Mutating an antibody against the HigA antidote protein

The target is a bacterial HigA family addiction module antidote protein: MEMYDPPSPGEFINTVYLEPAGLSYIDCAQSLGLPPSTLEQILDGSQSITPELAEKLSHGLGSSPESWLRMQEVYDAWQRRISVAGNVVK

Our first parent sequence is an antibody Fv, numbered sequentially along each chain: VH: QVQLVQSGAEVKKPGASVKVSCKVSGYTFDDYILHWVRQAPGKGLEWMGGFLSFMDAGIYAQKFQGRVTMTEDTSTDTAYMELSSLRSEDTAVYYCATVEVDEYYYPASAPWGRGTLVTVSS VL: QSALTQPPSASGSPGQSVTISCTGTSSDVGKLKYVSWYQQHPGKAPKLMIYEDSKRPSGVPDRFSGSKSGNTASLTVSGLQAEDEADYYCSSSGSKVSQIVFGTGTKVTVL

Here is the predicted structure of the unmutated complex.
Amino acid sequence: MEMYDPPSPGEFINTVYLEPAGLSYIDCAQSLGLPPSTLEQILDGSQSITPELAEKLSHGLGSSPESWLRMQEVYDAWQRRISVAGNVVK
Amino acid sequence: QVQLVQSGAEVKKPGASVKVSCKVSGYTFDDYILHWVRQAPGKGLEWMGGFLSFMDAGIYAQKFQGRVTMTEDTSTDTAYMELSSLRSEDTAVYYCATVEVDEYYYPASAPWGRGTLVTVSS
Amino acid sequence: QSALTQPPSASGSPGQSVTISCTGTSSDVGKLKYVSWYQQHPGKAPKLMIYEDSKRPSGVPDRFSGSKSGNTASLTVSGLQAEDEADYYCSSSGSKVSQIVFGTGTKVTVL
Repeated sequence: MEMYDPPSPGEFINTVYLEPAGLSYIDCAQSLGLPPSTLEQILDGSQSITPELAEKLSHGLGSSPESWLRMQEVYDAWQRRISVAGNVVK
Repeated sequence: QVQLVQSGAEVKKPGASVKVSCKVSGYTFDDYILHWVRQAPGKGLEWMGGFLSFMDAGIYAQKFQGRVTMTEDTSTDTAYMELSSLRSEDTAVYYCATVEVDEYYYPASAPWGRGTLVTVSS
Repeated sequence: QSALTQPPSASGSPGQSVTISCTGTSSDVGKLKYVSWYQQHPGKAPKLMIYEDSKRPSGVPDRFSGSKSGNTASLTVSGLQAEDEADYYCSSSGSKVSQIVFGTGTKVTVL
């Protein structure tokens, strides 16, 4: 069994924390000590998880900073794989 | 090398819960996803969710959100799927299946458990 | 949960070829992403036959081939043998993140 399309950290935050609780990203950003614009960029995938962001996510949402960084790495690896396959097809 | 050994068949009454186990052996990594897939008699495959080992968290199919919980006990290398508020439509064979997630280790196949029959009857 | 559309059955004589389609047409599926194919014999767990549209796992014979064009994926089984009689399922990602969707299943009969 393979999982195609692993979640970005933003997609994971939305699916696991925001949607189940009916929580807005603005309220979530406040509790994390992040500007709302920063969390919005994490959620839409335009901001990658840095070590500093991983610490804040770990403190506010749980899991280790290493787990958050690893999720970003897994997502990035999959995106590179998709990009290479698309180029070869062309 | 990786083997998945599932718990035995279960018979449950409507309204009860069931907890199916999947013991994992032969893993050398922390970075895997353990999927749960069920199949009602004479029906097709239905994905229930995936447990992300590196986050210690499950992502669930929308149909099962609120009724399913996926966990792992790392001391016994055993994954669990718990389904609550059972009804007759939940009668199925429940499979676990794993995949490693790494750009360098892309498995030609991921192992499946042999399945656990759960029967829900009055 | 939506399903990918497959024909309910397909058949061929030994040595012939059978092609099974898999189409993502529901709003919950959207455009097909990478497609996998699984073979399932009665009473057994599914076995992965094709991943990433056309790749074969180690140990899967090259008479099993996969392709994708537009929003339709295909599995072709050439040189049909008796043991190829089984149910076949495609799978892909759903429209929501990290959701997996299986096809409706195709029973292949070897005549």

Every structure and binding outcome here is computed, not measured.

Round 1. Is heavy Leu52Ala/light Ser98Asp likely to harm binding? Both original residues rest against target Pro7.

Prediction: Yes, likely harmful, so the parent stays. Both replacements only graze the target, and the antibody shifts. A shortened side chain and an added charge probably make poor partners for proline's nonpolar ring.

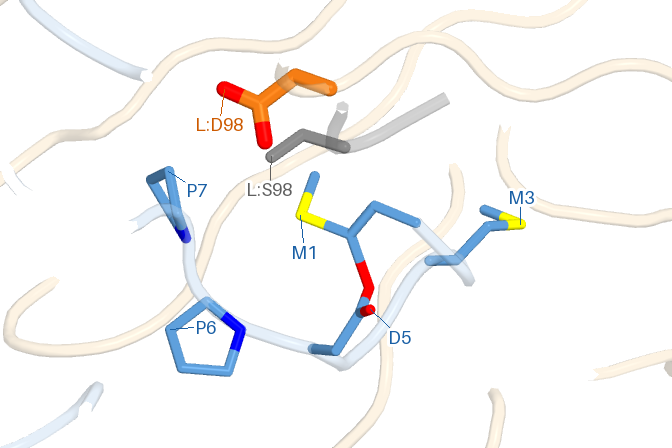
Light Ser98Asp near target Met1 and Pro7, with the old side chain gray, the new one orange and target residues blue. Here and below, any dashes link polar atoms that lie close in one sampled model; a bond that most other predictions lack is treated as absent in the text.

Round 2. Is heavy Gly58Tyr/Ala110Val harmful or helpful? The glycine brushes target Val16, and the alanine lies against target Met1.

Prediction: Neither, apparently, and the parent stays. The tyrosine still only brushes target Val16, while the valine skims target Glu2. The extra bulk seems to find little to hold.

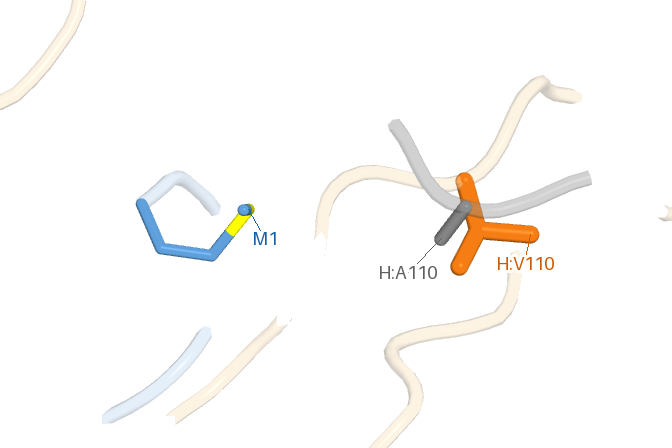
Heavy Ala110Val beside target Met1.

Round 3. Would a light Glu52Gln/Ser98Trp variant lose its grip? The glutamate pairs with target Arg81 but sits near the like-charged target Glu2, while the serine contacts target Pro7.

Prediction: Yes, its grip would loosen, so neither mutation is kept. Tryptophan contacts target Met3 and Pro7, but glutamine has no steady partner and the antibody moves. Losing the salt bridge may outweigh any relief from repulsion.

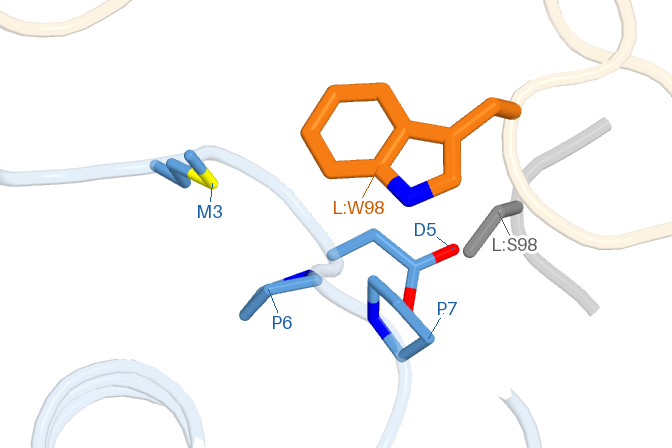
Light Ser98Trp near target Met3 and Pro7.

Round 4. Can we order heavy Met55Glu/Tyr106Arg without worrying about losing binding? The methionine nestles among target Phe12, Ser67, Trp68 and Met71, and the tyrosine leans on target Arg81.

Prediction: No, binding likely drops sharply, and the parent stays. In a shifted pose, glutamate retains only target Phe12 and Met71, and arginine has no stable contact. Charge probably suits this greasy patch poorly, and target Arg81 may repel the new arginine.

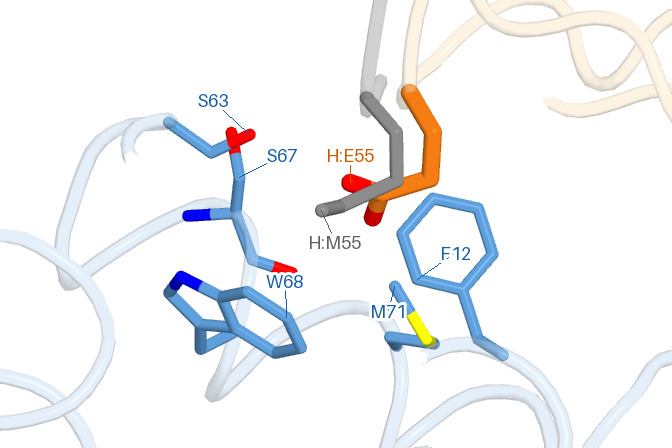
Heavy Met55Glu among target Phe12, Trp68 and Met71.

Round 5. Is heavy His35Tyr/Phe54Asp/Tyr106Gln likely to harm binding? The histidine contacts target Met1 and Met3, and the tyrosine target Arg81. The phenylalanine covers target Arg70, Met71 and Val74, its backbone hydrogen-bonding to target Ser67.

Prediction: Yes, likely very harmful, so we keep the parent. The variant cannot be placed reliably on the target, leaving no contacts to explain the result.

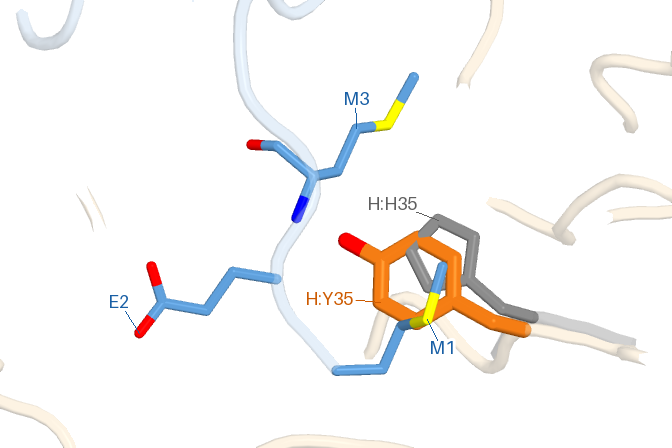
Heavy His35Tyr laid onto the parent's pose, near target Met1, Glu2 and Met3.

Round 6. Is light Lys96Arg/Val97Gln harmful or helpful? The lysine has no steady partner, and the valine touches target Glu11.

Prediction: Helpful, apparently, and both mutations enter the parent sequence. Arginine forms a salt bridge with target Glu19, while glutamine keeps the contact with target Glu11. Arginine's broad charged tip plausibly reaches this acidic helix better, though the round does not separate the two mutations.

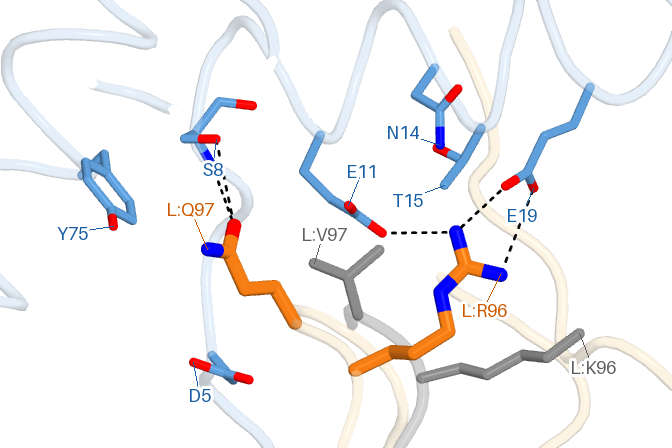
Light Lys96Arg/Val97Gln near target Glu11, Thr15 and Glu19.

Round 7. If light Tyr34Asn/Ser36Asn were made, would it lose its grip? The tyrosine lies against target Trp78 and Ile82, and the serine grazes target Glu2.

Prediction: Yes, its grip would loosen, and the parent stays. Light Asn34 hydrogen-bonds to target Asp5, light Asn36 holds nothing steadily, and the pose changes. A small amide probably cannot replace the ring's hydrophobic packing.

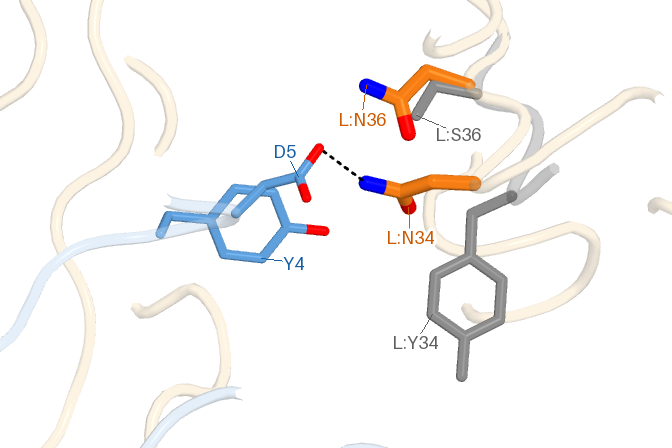
Light Tyr34Asn/Ser36Asn near target Tyr4 and Asp5, with the parent laid onto the new pose.

Round 8. Can we order heavy Phe54Tyr/Glu100Asp/Tyr106His without fear of losing binding? In the current parent, the phenylalanine contacts target Ser67, Arg70 and Met71, the glutamate skims target Tyr4, and the tyrosine lacks a steady contact.

Prediction: Yes, binding should improve, and all three join the parent sequence. Heavy Tyr54 keeps the same contacts, the other two have no stable partners, and light Arg96 gains a hydrogen bond to target Thr15. The mutated residues' own contacts do not explain the gain.

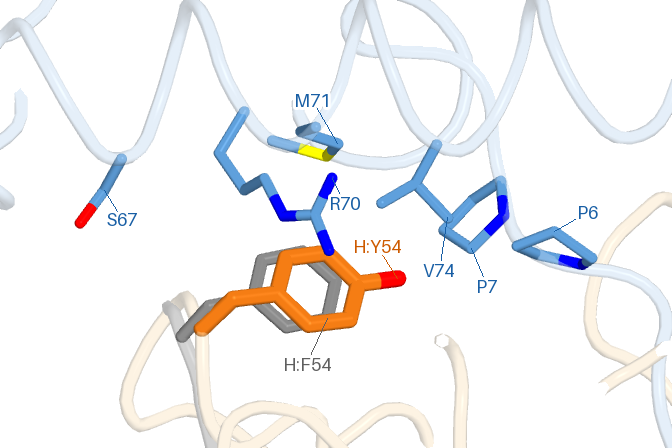
Heavy Phe54Tyr near target Ser67, Arg70 and Met71.

Round 9. Is heavy Tyr105Glu/light Ser98Phe likely to harm binding? The tyrosine rests on target Arg81. The serine touches target Pro7 and shares a backbone-to-backbone hydrogen bond with target Asp5.

Prediction: No, likely neutral, so the parent stays. Glutamate forms a salt bridge with target Arg81, perhaps offsetting the lost ring. Phenylalanine preserves serine's contacts and adds another backbone hydrogen bond to target Asp5.

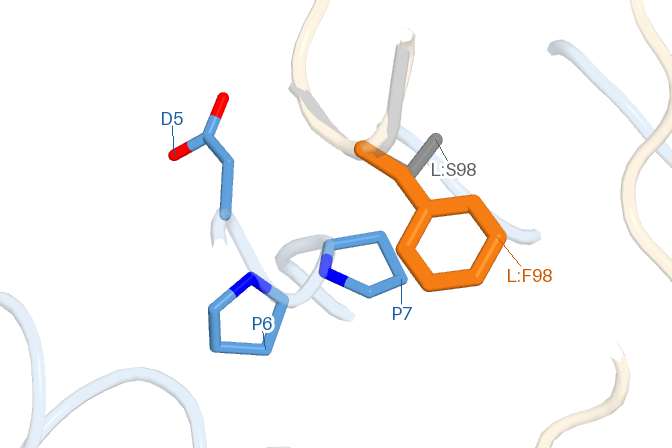
Light Ser98Phe near target Asp5, Pro6 and Pro7.

Round 10. Is heavy Tyr105Glu/light Gln97Pro harmful or helpful? The tyrosine contacts target Arg81, while the glutamine hydrogen-bonds to target Ser8 and touches target Glu11.

Prediction: Neither, apparently, and we keep the parent. Glutamate only brushes target Arg81, and proline retains target Glu11 but loses the bonds to target Ser8. Neighbouring polar contacts also go, although light Tyr38 gains a hydrogen bond to target Glu2. The contacts leave this tolerance largely unexplained.

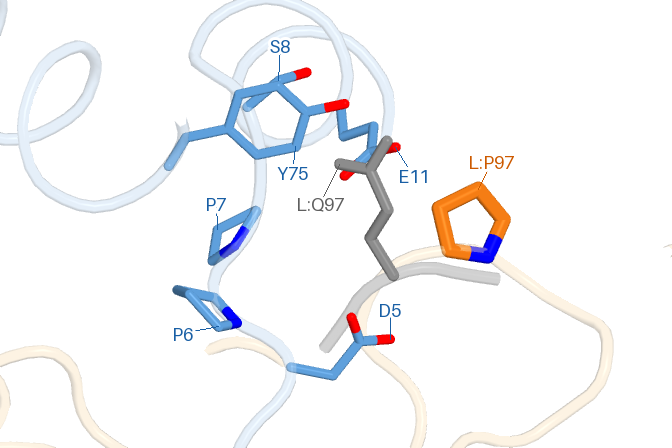
Light Gln97Pro near target Ser8 and Glu11.

Round 11. Would a heavy Tyr54Phe/heavy Tyr105Phe/light Arg96Lys variant lose its grip? Heavy Tyr54 contacts target Ser67, Arg70 and Met71, and heavy Tyr105 target Arg81. The arginine now forms salt bridges with target Glu11 and Glu19 and hydrogen-bonds to target Thr15.

Prediction: Yes, its grip would loosen greatly, so the parent stays. Both phenylalanines preserve the old contacts, and heavy Phe105 adds target Trp78, but lysine merely grazes target Glu19. Losing arginine's polar network is the likeliest cause, though that mutation is not tested alone.

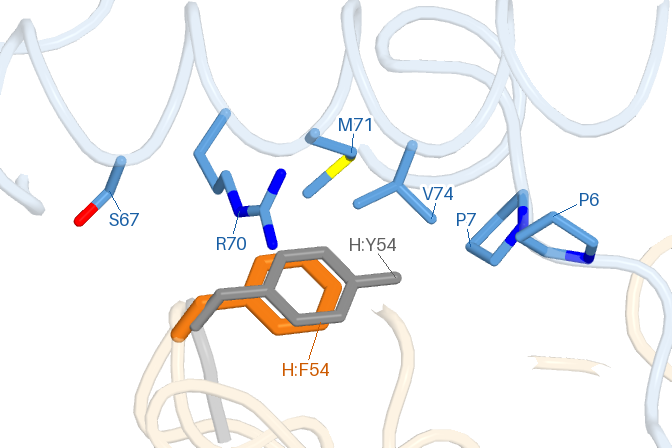
Heavy Tyr54Phe near target Ser67, Arg70 and Met71.

Round 12. Can we order heavy Leu52Arg/light Ser98Leu without worrying about binding? Heavy Leu52 sits against target Pro7 and Phe12, while light Ser98 touches target Pro7 and bonds to the backbone of target Asp5.

Prediction: No, binding likely drops steeply, and neither is kept. The antibody shifts, with heavy Arg52 retaining only target Phe12. Light Leu98 adds target Glu11 and Thr15 but loses the backbone bond. That loss and a charge on a nonpolar surface may both contribute.

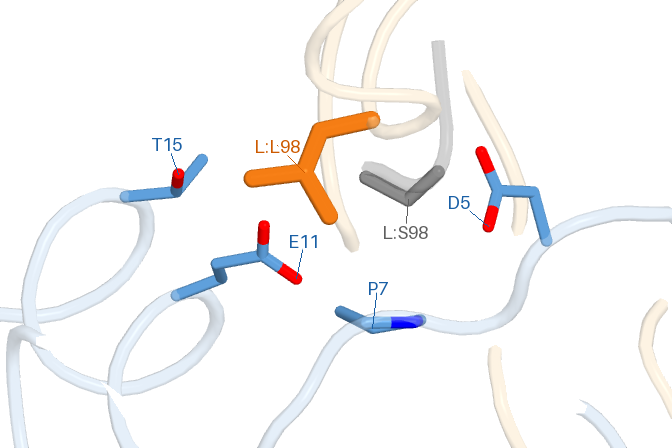
Light Ser98Leu near target Asp5, Pro7, Glu11 and Thr15.

Round 13. Is heavy Tyr105Gly/light Lys31Tyr likely to harm binding? Heavy Tyr105 leans on target Arg81, and the lysine skims target Val89 and Lys90.

Prediction: Yes, likely harmful, and the parent stays. Glycine's backbone hydrogen-bonds to target Arg81, light Tyr31 finds no lasting partner, and heavy His35 lets go of target Met3 as the pose changes. Glycine may make its loop too flexible.

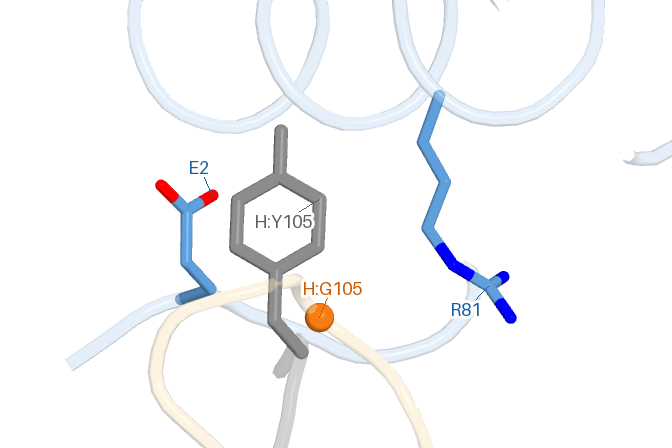
Heavy Tyr105Gly near target Glu2 and Arg81.

Round 14. Is heavy Val99Leu/Glu103Arg harmful or helpful? The valine fits against target Met1 and Tyr4, while the glutamate has no steady contact.

Prediction: Very harmful, apparently, so we keep the parent. Leucine loses both contacts, arginine only grazes target Arg81, and the repositioned antibody loses the salt bridge from heavy Asp31 to target Arg70. Either leucine's shape or the charge reversal could be responsible.

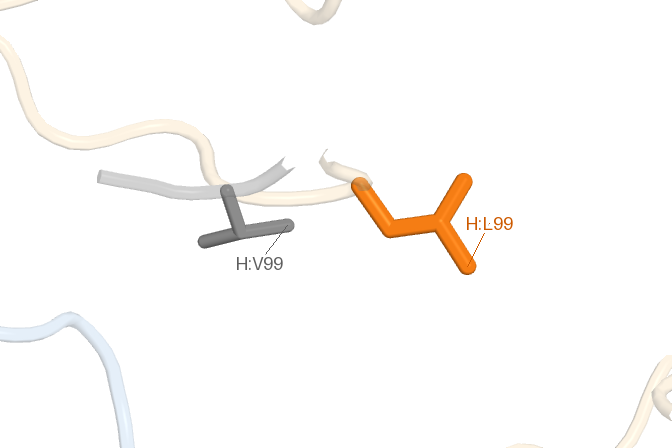
Heavy Val99Leu, with the parent laid onto the new pose and no target residue close enough to draw.

Round 15. If heavy Tyr105Gly/light Gln97Ile were made, would it lose its grip? The tyrosine rests on target Arg81, and the glutamine bonds to target Ser8 and touches target Glu11.

Prediction: Yes, its grip would loosen, and the parent stays. Glycine again bonds to target Arg81 through its backbone, while isoleucine contacts target Asp5 and Glu11 without bonding to target Ser8. Both variants with heavy Gly105 shift the pose, which casts suspicion on glycine without proving it responsible.

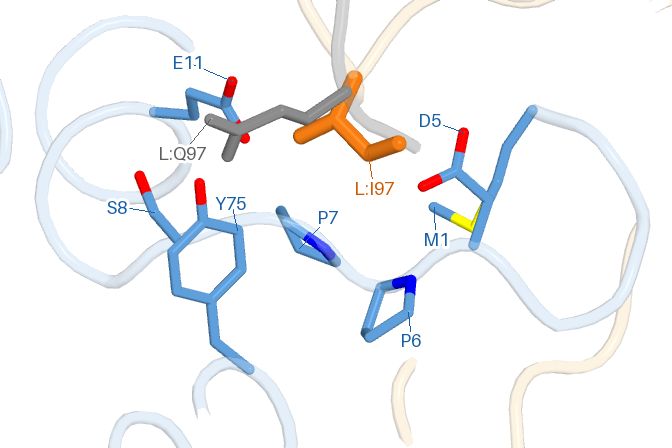
Light Gln97Ile near target Asp5, Ser8 and Glu11.

The best design comes from round 8, combines heavy Phe54Tyr/Glu100Asp/Tyr106His with light Lys96Arg/Val97Gln, and is predicted to bind far better than the start, with a confidently modelled interface: VH: QVQLVQSGAEVKKPGASVKVSCKVSGYTFDDYILHWVRQAPGKGLEWMGGFLSYMDAGIYAQKFQGRVTMTEDTSTDTAYMELSSLRSEDTAVYYCATVDVDEYYHPASAPWGRGTLVTVSS VL: QSALTQPPSASGSPGQSVTISCTGTSSDVGKLKYVSWYQQHPGKAPKLMIYEDSKRPSGVPDRFSGSKSGNTASLTVSGLQAEDEADYYCSSSGSRQSQIVFGTGTKVTVL

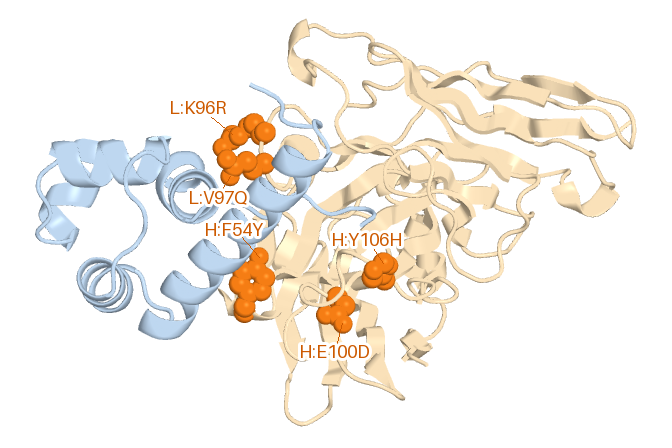
The final complex, with the target pale blue, the antibody pale orange and side chains that differ from the start as orange spheres.

So what does this target want? The predictions favor nonpolar side chains at heavy 52 and 55 around target Phe12, and aromatic rings at heavy 54 against target Arg70 and Met71 and at light 34 against target Trp78 and Ile82. They also favor keeping heavy His35 and Val99 against the target's first few residues.

Among polar contacts, they favor arginine at light 96 facing target Glu11, Thr15 and Glu19, acidic partners for target Arg70 and Arg81 (heavy Asp31 and Asp102, and light Glu52), and a residue at light 98 that preserves the backbone bond to target Asp5.

Because mutations always come in groups here, the warnings are inferences: avoid charge at heavy 52 or 55, small polar replacements for the rings at heavy 54 and light 34, glycine at heavy 105, and lysine at light 96.